The starting design was a nanobody set against a superoxide dismutase family protein from Alphaproteobacteria, on a site made mostly of loops.

Target sequence: MKRIAALVATCVPLLALPTYAQDMPTPKEATFVNTDGENIGTAEIRPVGEGVLISVDIKDLPEGPLSLHVHETGSCEGDFKSAGGHYNPTGVTHGFFSDTGPHAGDMPNQSVNEDGEMVAEVLNTMIPFDDMSGKALVVHDGPDDYVSDPAGNAGNRIACAVIE

Starting nanobody: QVQLQESGGGLVQAGGSLRLSCAASGRTYLIAIMGWFRQAPGKEREFVATVFWDSDNPVYADFVKGRFTLSRDNAKNMVYLQMNSLKPEDTAVYYCGALVYYISGGGVKPTAYWGQGTQVTVSS

This is the structural model for those sequences.
């Protein structure tokens, strides 16, 4: 007596959709104001991979290394307290050298030259391009120490730009 | 893929000096920021000094006040911390840290690498 057991194991891999070069989305733009409300510069945000390239051109800043962060709220009021904390969707501590960090909004310090200019391009691999709208870019008057919660001991907020 | 090894810790009298060394190995060309951090018993890890790998402009914690000097030798993949005028409050485990800040289409996050630490003890 023959017993025939047909075992058909169909392993269907996920269809890999073809990836084509896509049109570059329009960059997001922001205007920096100081605490007096004066326009002191601009930012431009472009998608790069799963993150963004943030280009800044800001004047009238104190010389030295200063911090630049993405803040959770797109508002530049009340000496920029209205911008809230660093963008932190995963609820971790501040800083690249902290045990649970970094915040998604954390970025390396940027140089301000002797003419008071910050001209920089910063890659953030942690924030998708579409998530940048409704956030703020904030410059503090000191460097980020990369470890101290909640803001790296970076000092006062001195420039802010709403990302539309 | 970066390994760090500290050396140069020890016991020293107040007012004395030590020089810490940090040897980096592995994919050291990916390092963006090097630094020194310290942790005393029962305290949080705190910043001492950092530098961009390709820069001569270290950033120091305020409590350093010209007592500590960060230097590097990129040919040897070494970072140093010269510690002068040591105080009992400087007693801690000192860690070398390295930040790898990738550019990647795969969404690789910035990653910190640590050494095992070296004990510095400053006696009165």
């Amino acid at each position: 007596m023959k017993r025939i057991a047909a075992l058909v194991a169909t392993c269907v891999p996920l269809l890999a959709l073809p990836t084509y070069a896509q049109d570059m989305p329009t960059p997001k733009e922001a205007t920096f104001v100081n605490t007096d409300g004066e326009n002191i510069g601009t930012a431009e945000i472009r998608p790069v991979g799963e993150g963004v390239l943030i280009s800044v051109d800001i004047k009238d800043l104190p010389e030295g290394p200063l911090s630049l962060h993405v803040h959770e709220t797109g508002s530049c009021e009340g000496d920029f307290k209205s911008a809230g904390g660093h963008y932190n969707p995963t609820g971790v501590t501040h800083g690249f050298f902290s045990d649970t960090g970094p915040h998604a909004g954390d970025m390396p310090n940027q140089s301000v030259n002797e003419d008071g200019e910050m001209v920089a391009e910063v890659l953030n691999t942690m924030i998708p391009f579409d998530d940048m709208s409704g956030k703020a870019l904030v410059v503090h008057d000191g460097p980020d120490d990369y470890v101290s919660d909640p803001a790296g001991n970076a000092g006062n907020r001195i420039a802010c730009a709403v990302i539309e | 893929q970066v390994q760090l090894q500290e050396s140069g810790g020890g016991l020293v009298q107040a007012g004395g000096s030590l020089r810490l060394s940090c040897a980096a190995s592995g994919r050291t060309y990916l390092i963006a920021i090097m630094g020194w951090f310290r942790q005393a018993p029962g305290k949080e890890r705190e910043f001492v000094a950092t530098v961009f790998w390709d820069s001569d402009n270290p950033v120091y914690a305020d409590f350093v006040k010209g007592r500590f000097t960060l230097s590097r030798d990129n040919a040897k993949n070494m970072v140093y911390l010269q510690m002068n005028s040591l105080k009992p409050e400087d007693t801690a485990v000192y860690y070398c840290g390295a930040l790898v800040y990738y550019i990647s289409g795969g969404g690789v996050k910035p990653t910190a690498y640590w050494g095992q630490g070296t004990q510095v003890t400053v006696s009165s």

Every structure here was computed, and every binding outcome was inferred from those models rather than measured. Residues are numbered sequentially along each chain, not by an antibody scheme.

The binder gathered framework residues F37 and W114 and CDR3 residues L99, Y101, P110 and A112 around the target's aromatic pair, F96 and F97. In CDR1, I33 lay against target Y146. In CDR2, F52 met target P108, and V59 rested on target P65 and P143.

## Round 1: Along CDR3

With Y101I, G107Y and P110L, the binder was predicted to bind far more weakly. Y101 had touched target F96, P108 and L123 and hydrogen-bonded to the L123 backbone; isoleucine held none of these contacts. Y107 only grazed target E50, while L110 kept target F96 but traded M126 for P108. No swap could be blamed individually.

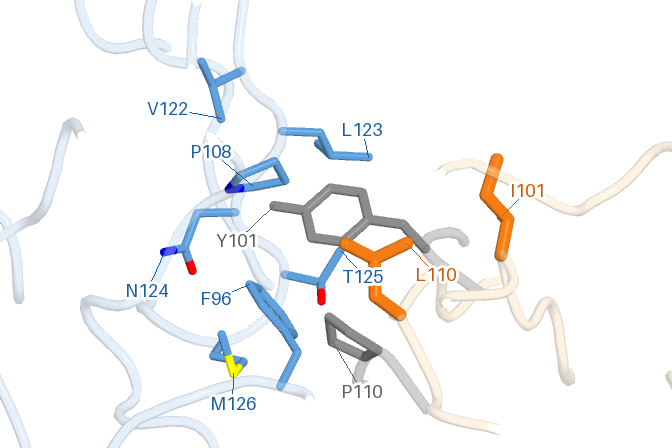
P110L and Y101I near target F96, P108, L123 and M126, with old side chains gray, new ones orange and target residues blue. Dashes in these pictures mark polar contacts in a single prediction; the description keeps to bonds found in a majority of the models.

## Round 2: CDR2 and CDR3

F52V, N57T and V108L together improved predicted binding and gave a new incumbent. The smaller V52 still met target P108, T57 gained a contact with target P65, and L108 formed a backbone hydrogen bond to target T125. Binder Y101 shifted to target T125, giving up F96, P108 and its bond to L123, while binder I33 reached target P108 and binder T50 reached target Y146. The benefit may have come from this broader resettling.

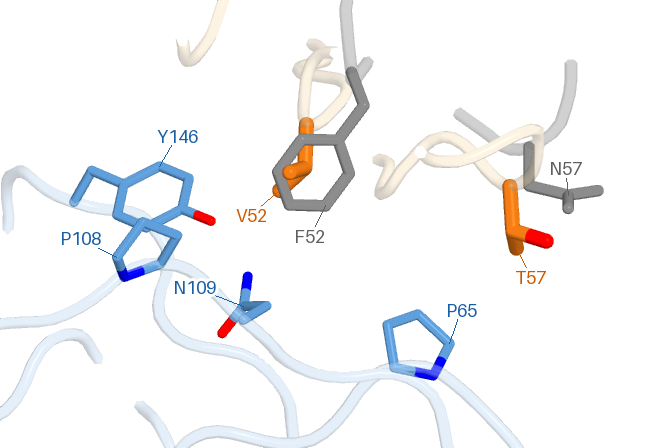
F52V and N57T beside target P65, P108, N109 and Y146.

## Round 3: Positions 33, 97 and 99

I33Q, G97R and L99H brought a large predicted loss. The variant could not be placed reliably, so its contacts were unknown. All three original residues had lain at or near target F97, and polar or charged replacements plausibly suited that hydrophobic patch poorly in combination.

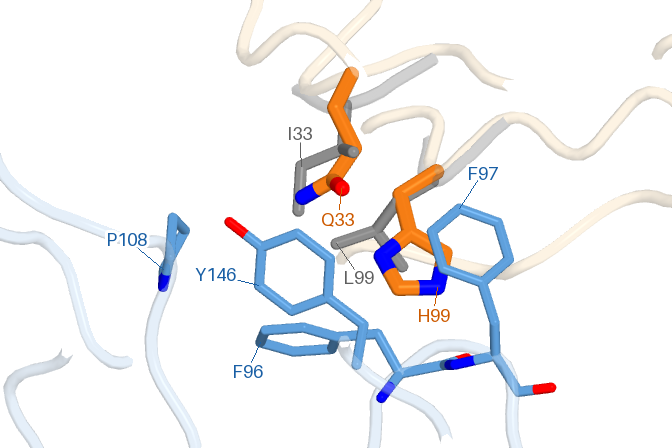
I33Q and L99H, overlaid on the earlier design's pose, near target F96, F97, P108 and Y146.

## Round 4: Position 58

The single CDR2 swap P58L was predicted to bind more tightly and was carried forward. Leucine only brushed target P65, but its neighbours gained: T57 hydrogen-bonded to target S111, and V59 reached target N109. Removing proline's backbone constraint may have let the segment settle.

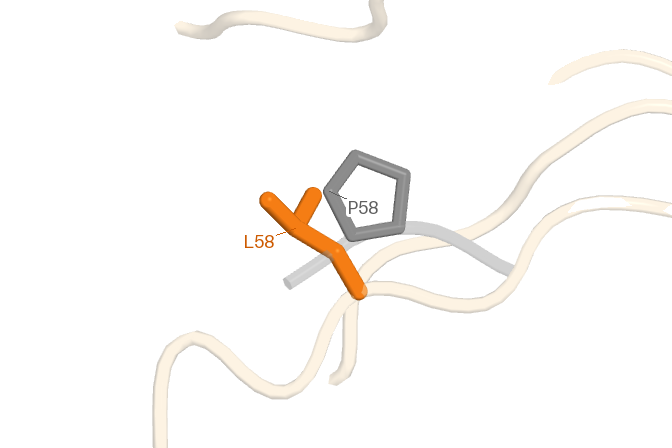
P58L, with no target residue close enough to be drawn.

## Round 5: Position 99

L99N left predicted binding essentially unchanged, and the incumbent kept leucine. Asparagine still lay against target F96 and F97 and added a hydrogen bond to the F96 backbone, which perhaps offset the cost of burying a polar group.

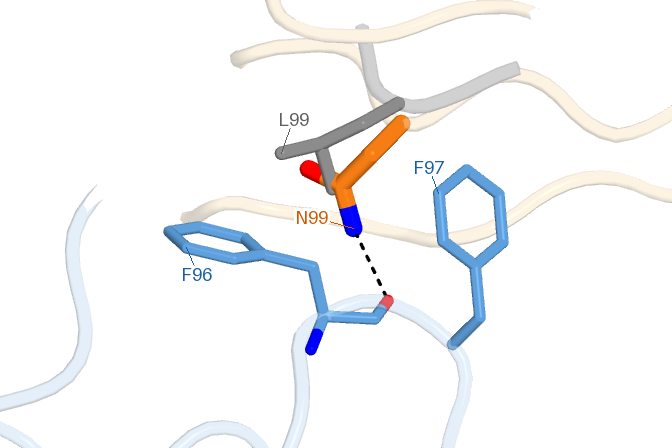
L99N against target F96 and F97.

## Round 6: The base of CDR3

With G97F, A98W and L99Y, the modelled interface deteriorated sharply. The new rings at binder positions 97 and 99 met target F97, but W98 found no lasting partner. Binder L108 lost its bond to target T125, and binder P110 and A112 left target M126 and F97, respectively. The combined bulk probably displaced the loop.

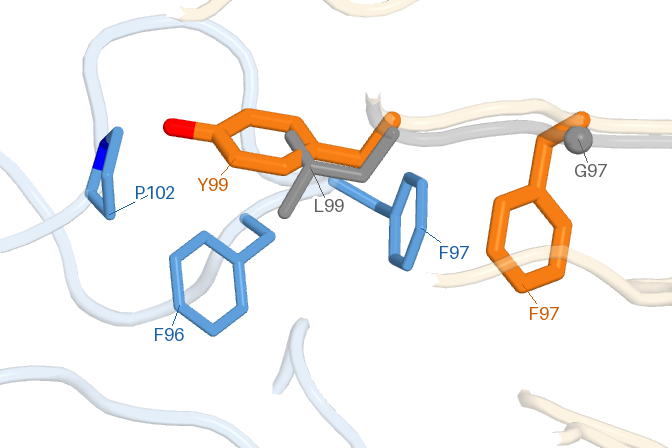
Binder swaps L99Y and G97F near target F96, F97 and P102.

## Round 7: Position 59

V59W greatly reduced predicted binding. Valine had touched target P65, N109 and P143; tryptophan kept the prolines but lost N109. This spot appeared to suit a compact branched side chain better than a broad ring.

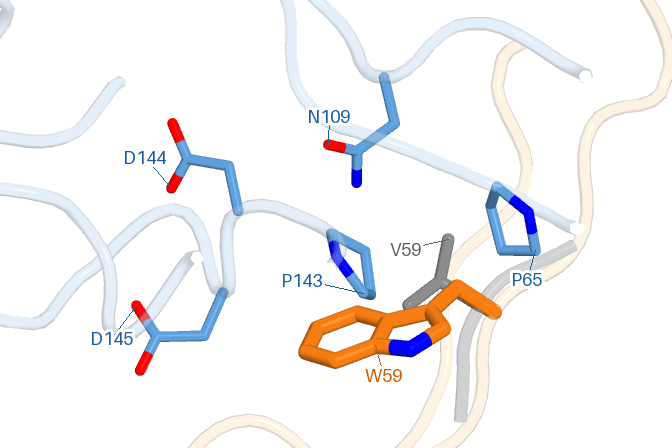
V59W among target P65, N109 and P143.

## Round 8: Positions 58, 99 and 108

A predicted loss followed L58F, L99H and L108K. F58 still only skimmed target P65, and H99 stayed on target F96 and F97. K108, however, lost both packing and the backbone bond at target T125, and binder Y101 moved from there to target L123. Release of T125 was a possible cause, though the swaps were not separated.

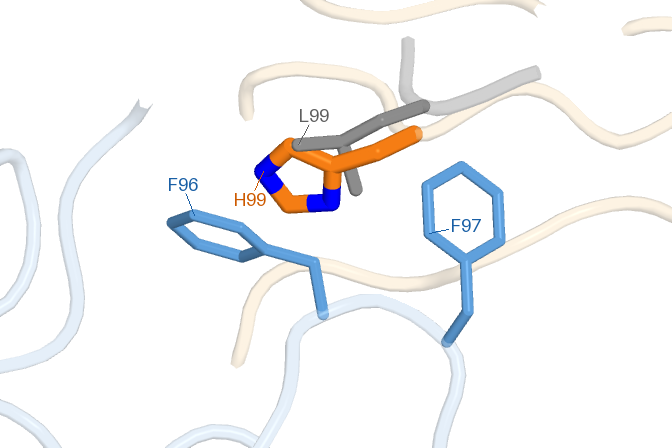
L99H beside target F96 and F97.

## Round 9: Positions 30, 103 and 108

L30S, I103P and L108I made no appreciable difference to predicted binding and were not kept. Positions 30 and 103 had no stable target contact before or after. Isoleucine at 108, chemically close to leucine, preserved the packing and backbone bond at target T125.

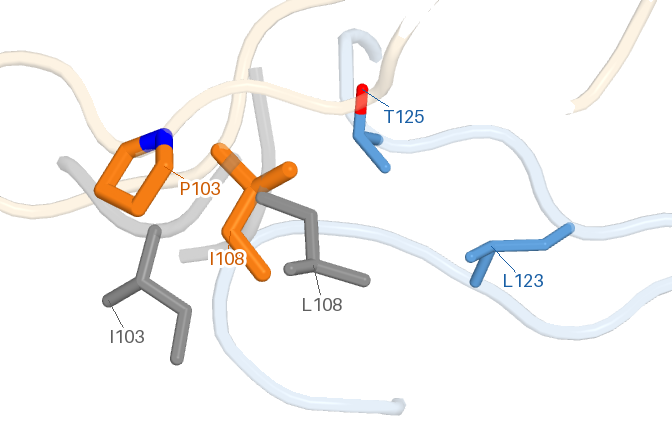
L108I and I103P near target L123 and T125.

## Round 10: Positions 59, 98 and 107

The variant carrying V59K, A98Y and G107R was predicted to bind much more weakly. K59 retained target P143 but lost P65 and N109, suggesting that a long, charged chain replaced valine poorly. Y98 stayed marginal to target F97, and R107 came to rest on target E50. Each swap's share was unresolved.

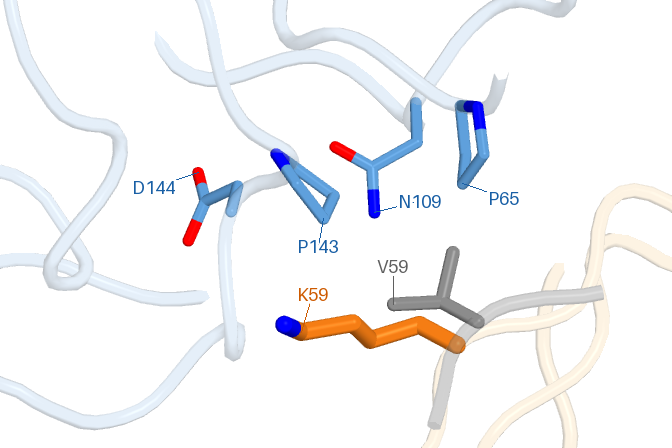
V59K near target P65, N109 and P143.

## Round 11: Positions 59, 99 and 101

Predicted binding fell steeply with V59P, L99H and Y101T. H99 and T101 kept their predecessors' partners, but P59 lost target N109. Binder L108 also lost its bond to target T125, and binder P110 left target M126, so disturbance of both CDR2 and CDR3 may have contributed.

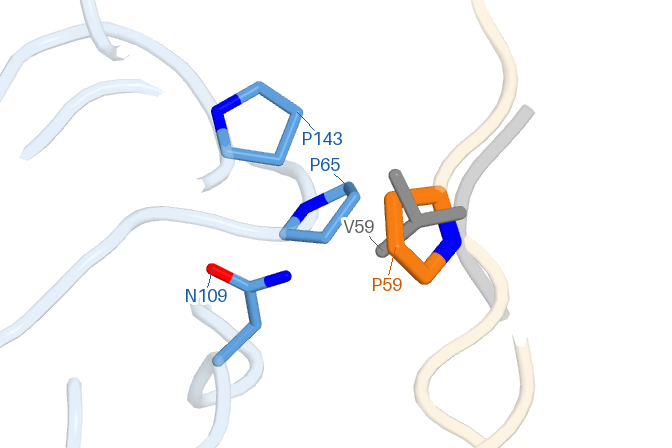
V59P beside target P65, N109 and P143.

## Round 12: Position 103

After I103L, predicted binding was about the same, and the incumbent stood. Neither isomer held a steady contact with the target, consistent with a CDR3 position that now lay outside the interface.

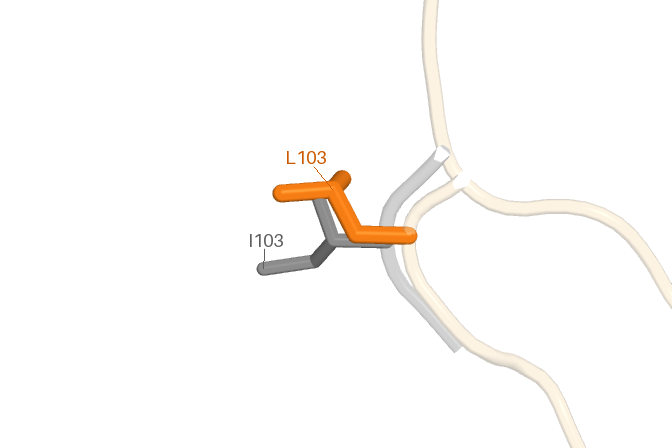
I103L, with no target residue near enough to show.

## Round 13: Positions 50, 98 and 99

T50N, A98L and L99F produced a large predicted loss. N50 still met target Y146, L98 grazed target F97, and F99 lay on target F96 and F97, so local contacts explained little. Binder L108 did lose its bond to target T125, possibly because added bulk shifted CDR3.

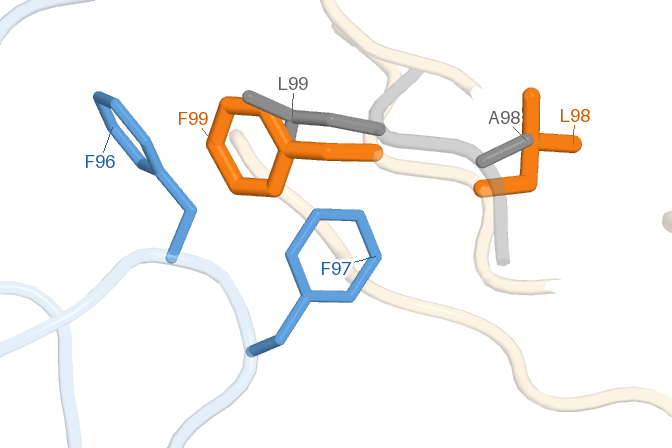
L99F and A98L beside target F96 and F97.

## Round 14: Position 33

I33F alone made the modelled interface much worse. Phenylalanine kept isoleucine's target partners, F96, F97, P108 and Y146, but binder L99 lost its contact with target F97. The larger, rigid ring probably crowded a closely fitted cluster.

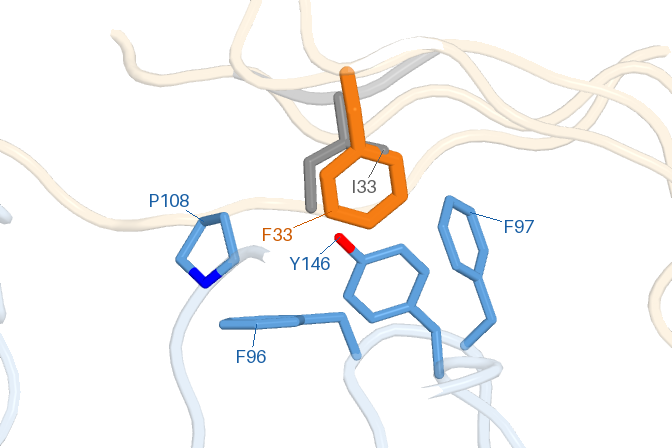
I33F among target F96, F97, P108 and Y146.

## Round 15: CDR1 and CDR3

With I33M, A98S and Y101N, predicted binding was greatly reduced. M33 held target F97 and Y146 but lost F96 and P108, hinting that shape mattered as well as hydrophobicity. S98 remained peripheral, while target T125 lost both its contact with binder position 101 and its bond to binder L108.

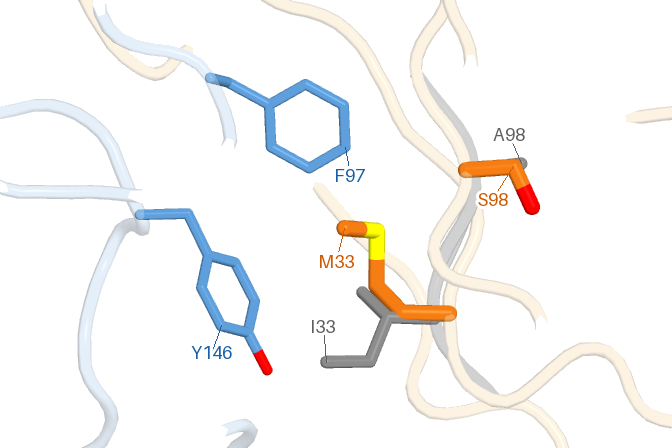
I33M and A98S near target F97 and Y146, with the old binder overlaid on the new pose.

## Round 16: Position 52

V52W was predicted to weaken binding severely. Tryptophan reached beyond target P108 to N109 and Q110, but binder I33 lost target F96 and binder V59 lost target N109. The ring seemed to gain its contacts at its neighbours' expense.

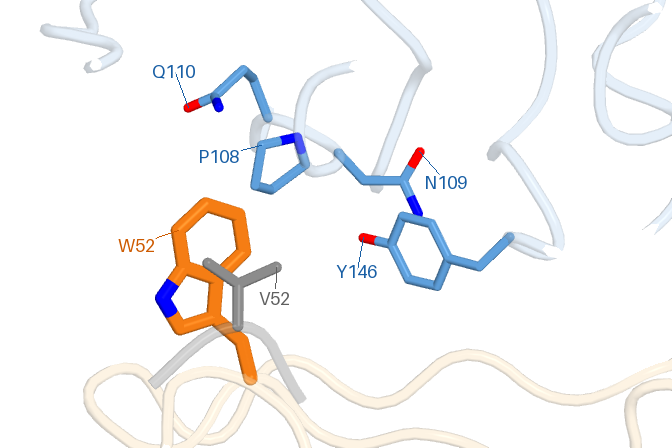
V52W against target P108, N109, Q110 and Y146.

## Round 17: Position 106

G106R was roughly neutral for predicted binding and was not adopted. Like glycine, arginine at this CDR3 position only brushed target E50. Despite their opposite charges, no salt bridge appeared.

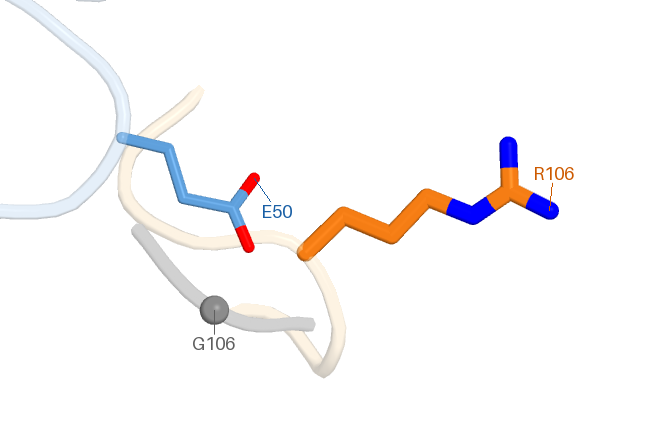
G106R near target E50.

## The resulting design

The best design was the incumbent from round 4. It carried F52V, N57T, P58L and V108L and was predicted to bind more tightly than the start, with a confidently modelled interface.

Final nanobody: QVQLQESGGGLVQAGGSLRLSCAASGRTYLIAIMGWFRQAPGKEREFVATVVWDSDTLVYADFVKGRFTLSRDNAKNMVYLQMNSLKPEDTAVYYCGALVYYISGGGLKPTAYWGQGTQVTVSS

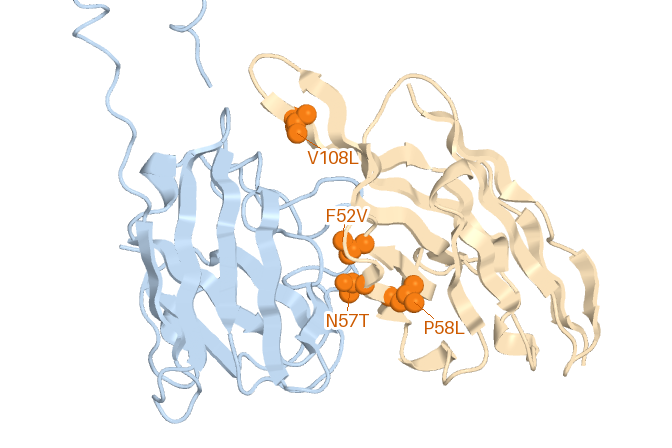
The final complex, with the target pale blue, the binder pale orange and side chains that differ from the start as orange spheres.

The predictions favored a hydrophobic cradle for target F96 and F97, built from binder I33, F37, L99, A112 and W114. Position 99 also accepted asparagine, which bonded to the target backbone. In CDR2 they favored compact side chains: T50 on target Y146, V52 on target P108, T57 hydrogen-bonded to target S111, and V59 across target P65, N109 and P143, with leucine rather than proline at 58. In CDR3 they favored leucine or isoleucine at 108, joining binder Y101 at target T125, with binder P110 on target M126. Binder positions 30, 103 and 106 tolerated the swaps tried.

The clearest thing to avoid was extra bulk at the branched residues: phenylalanine at binder position 33, or tryptophan at 52 or 59, each alone caused a large predicted loss. Enlarging binder positions 97 and 98 or losing the backbone bond to target T125 was also disfavored, though that evidence came only from combined swaps.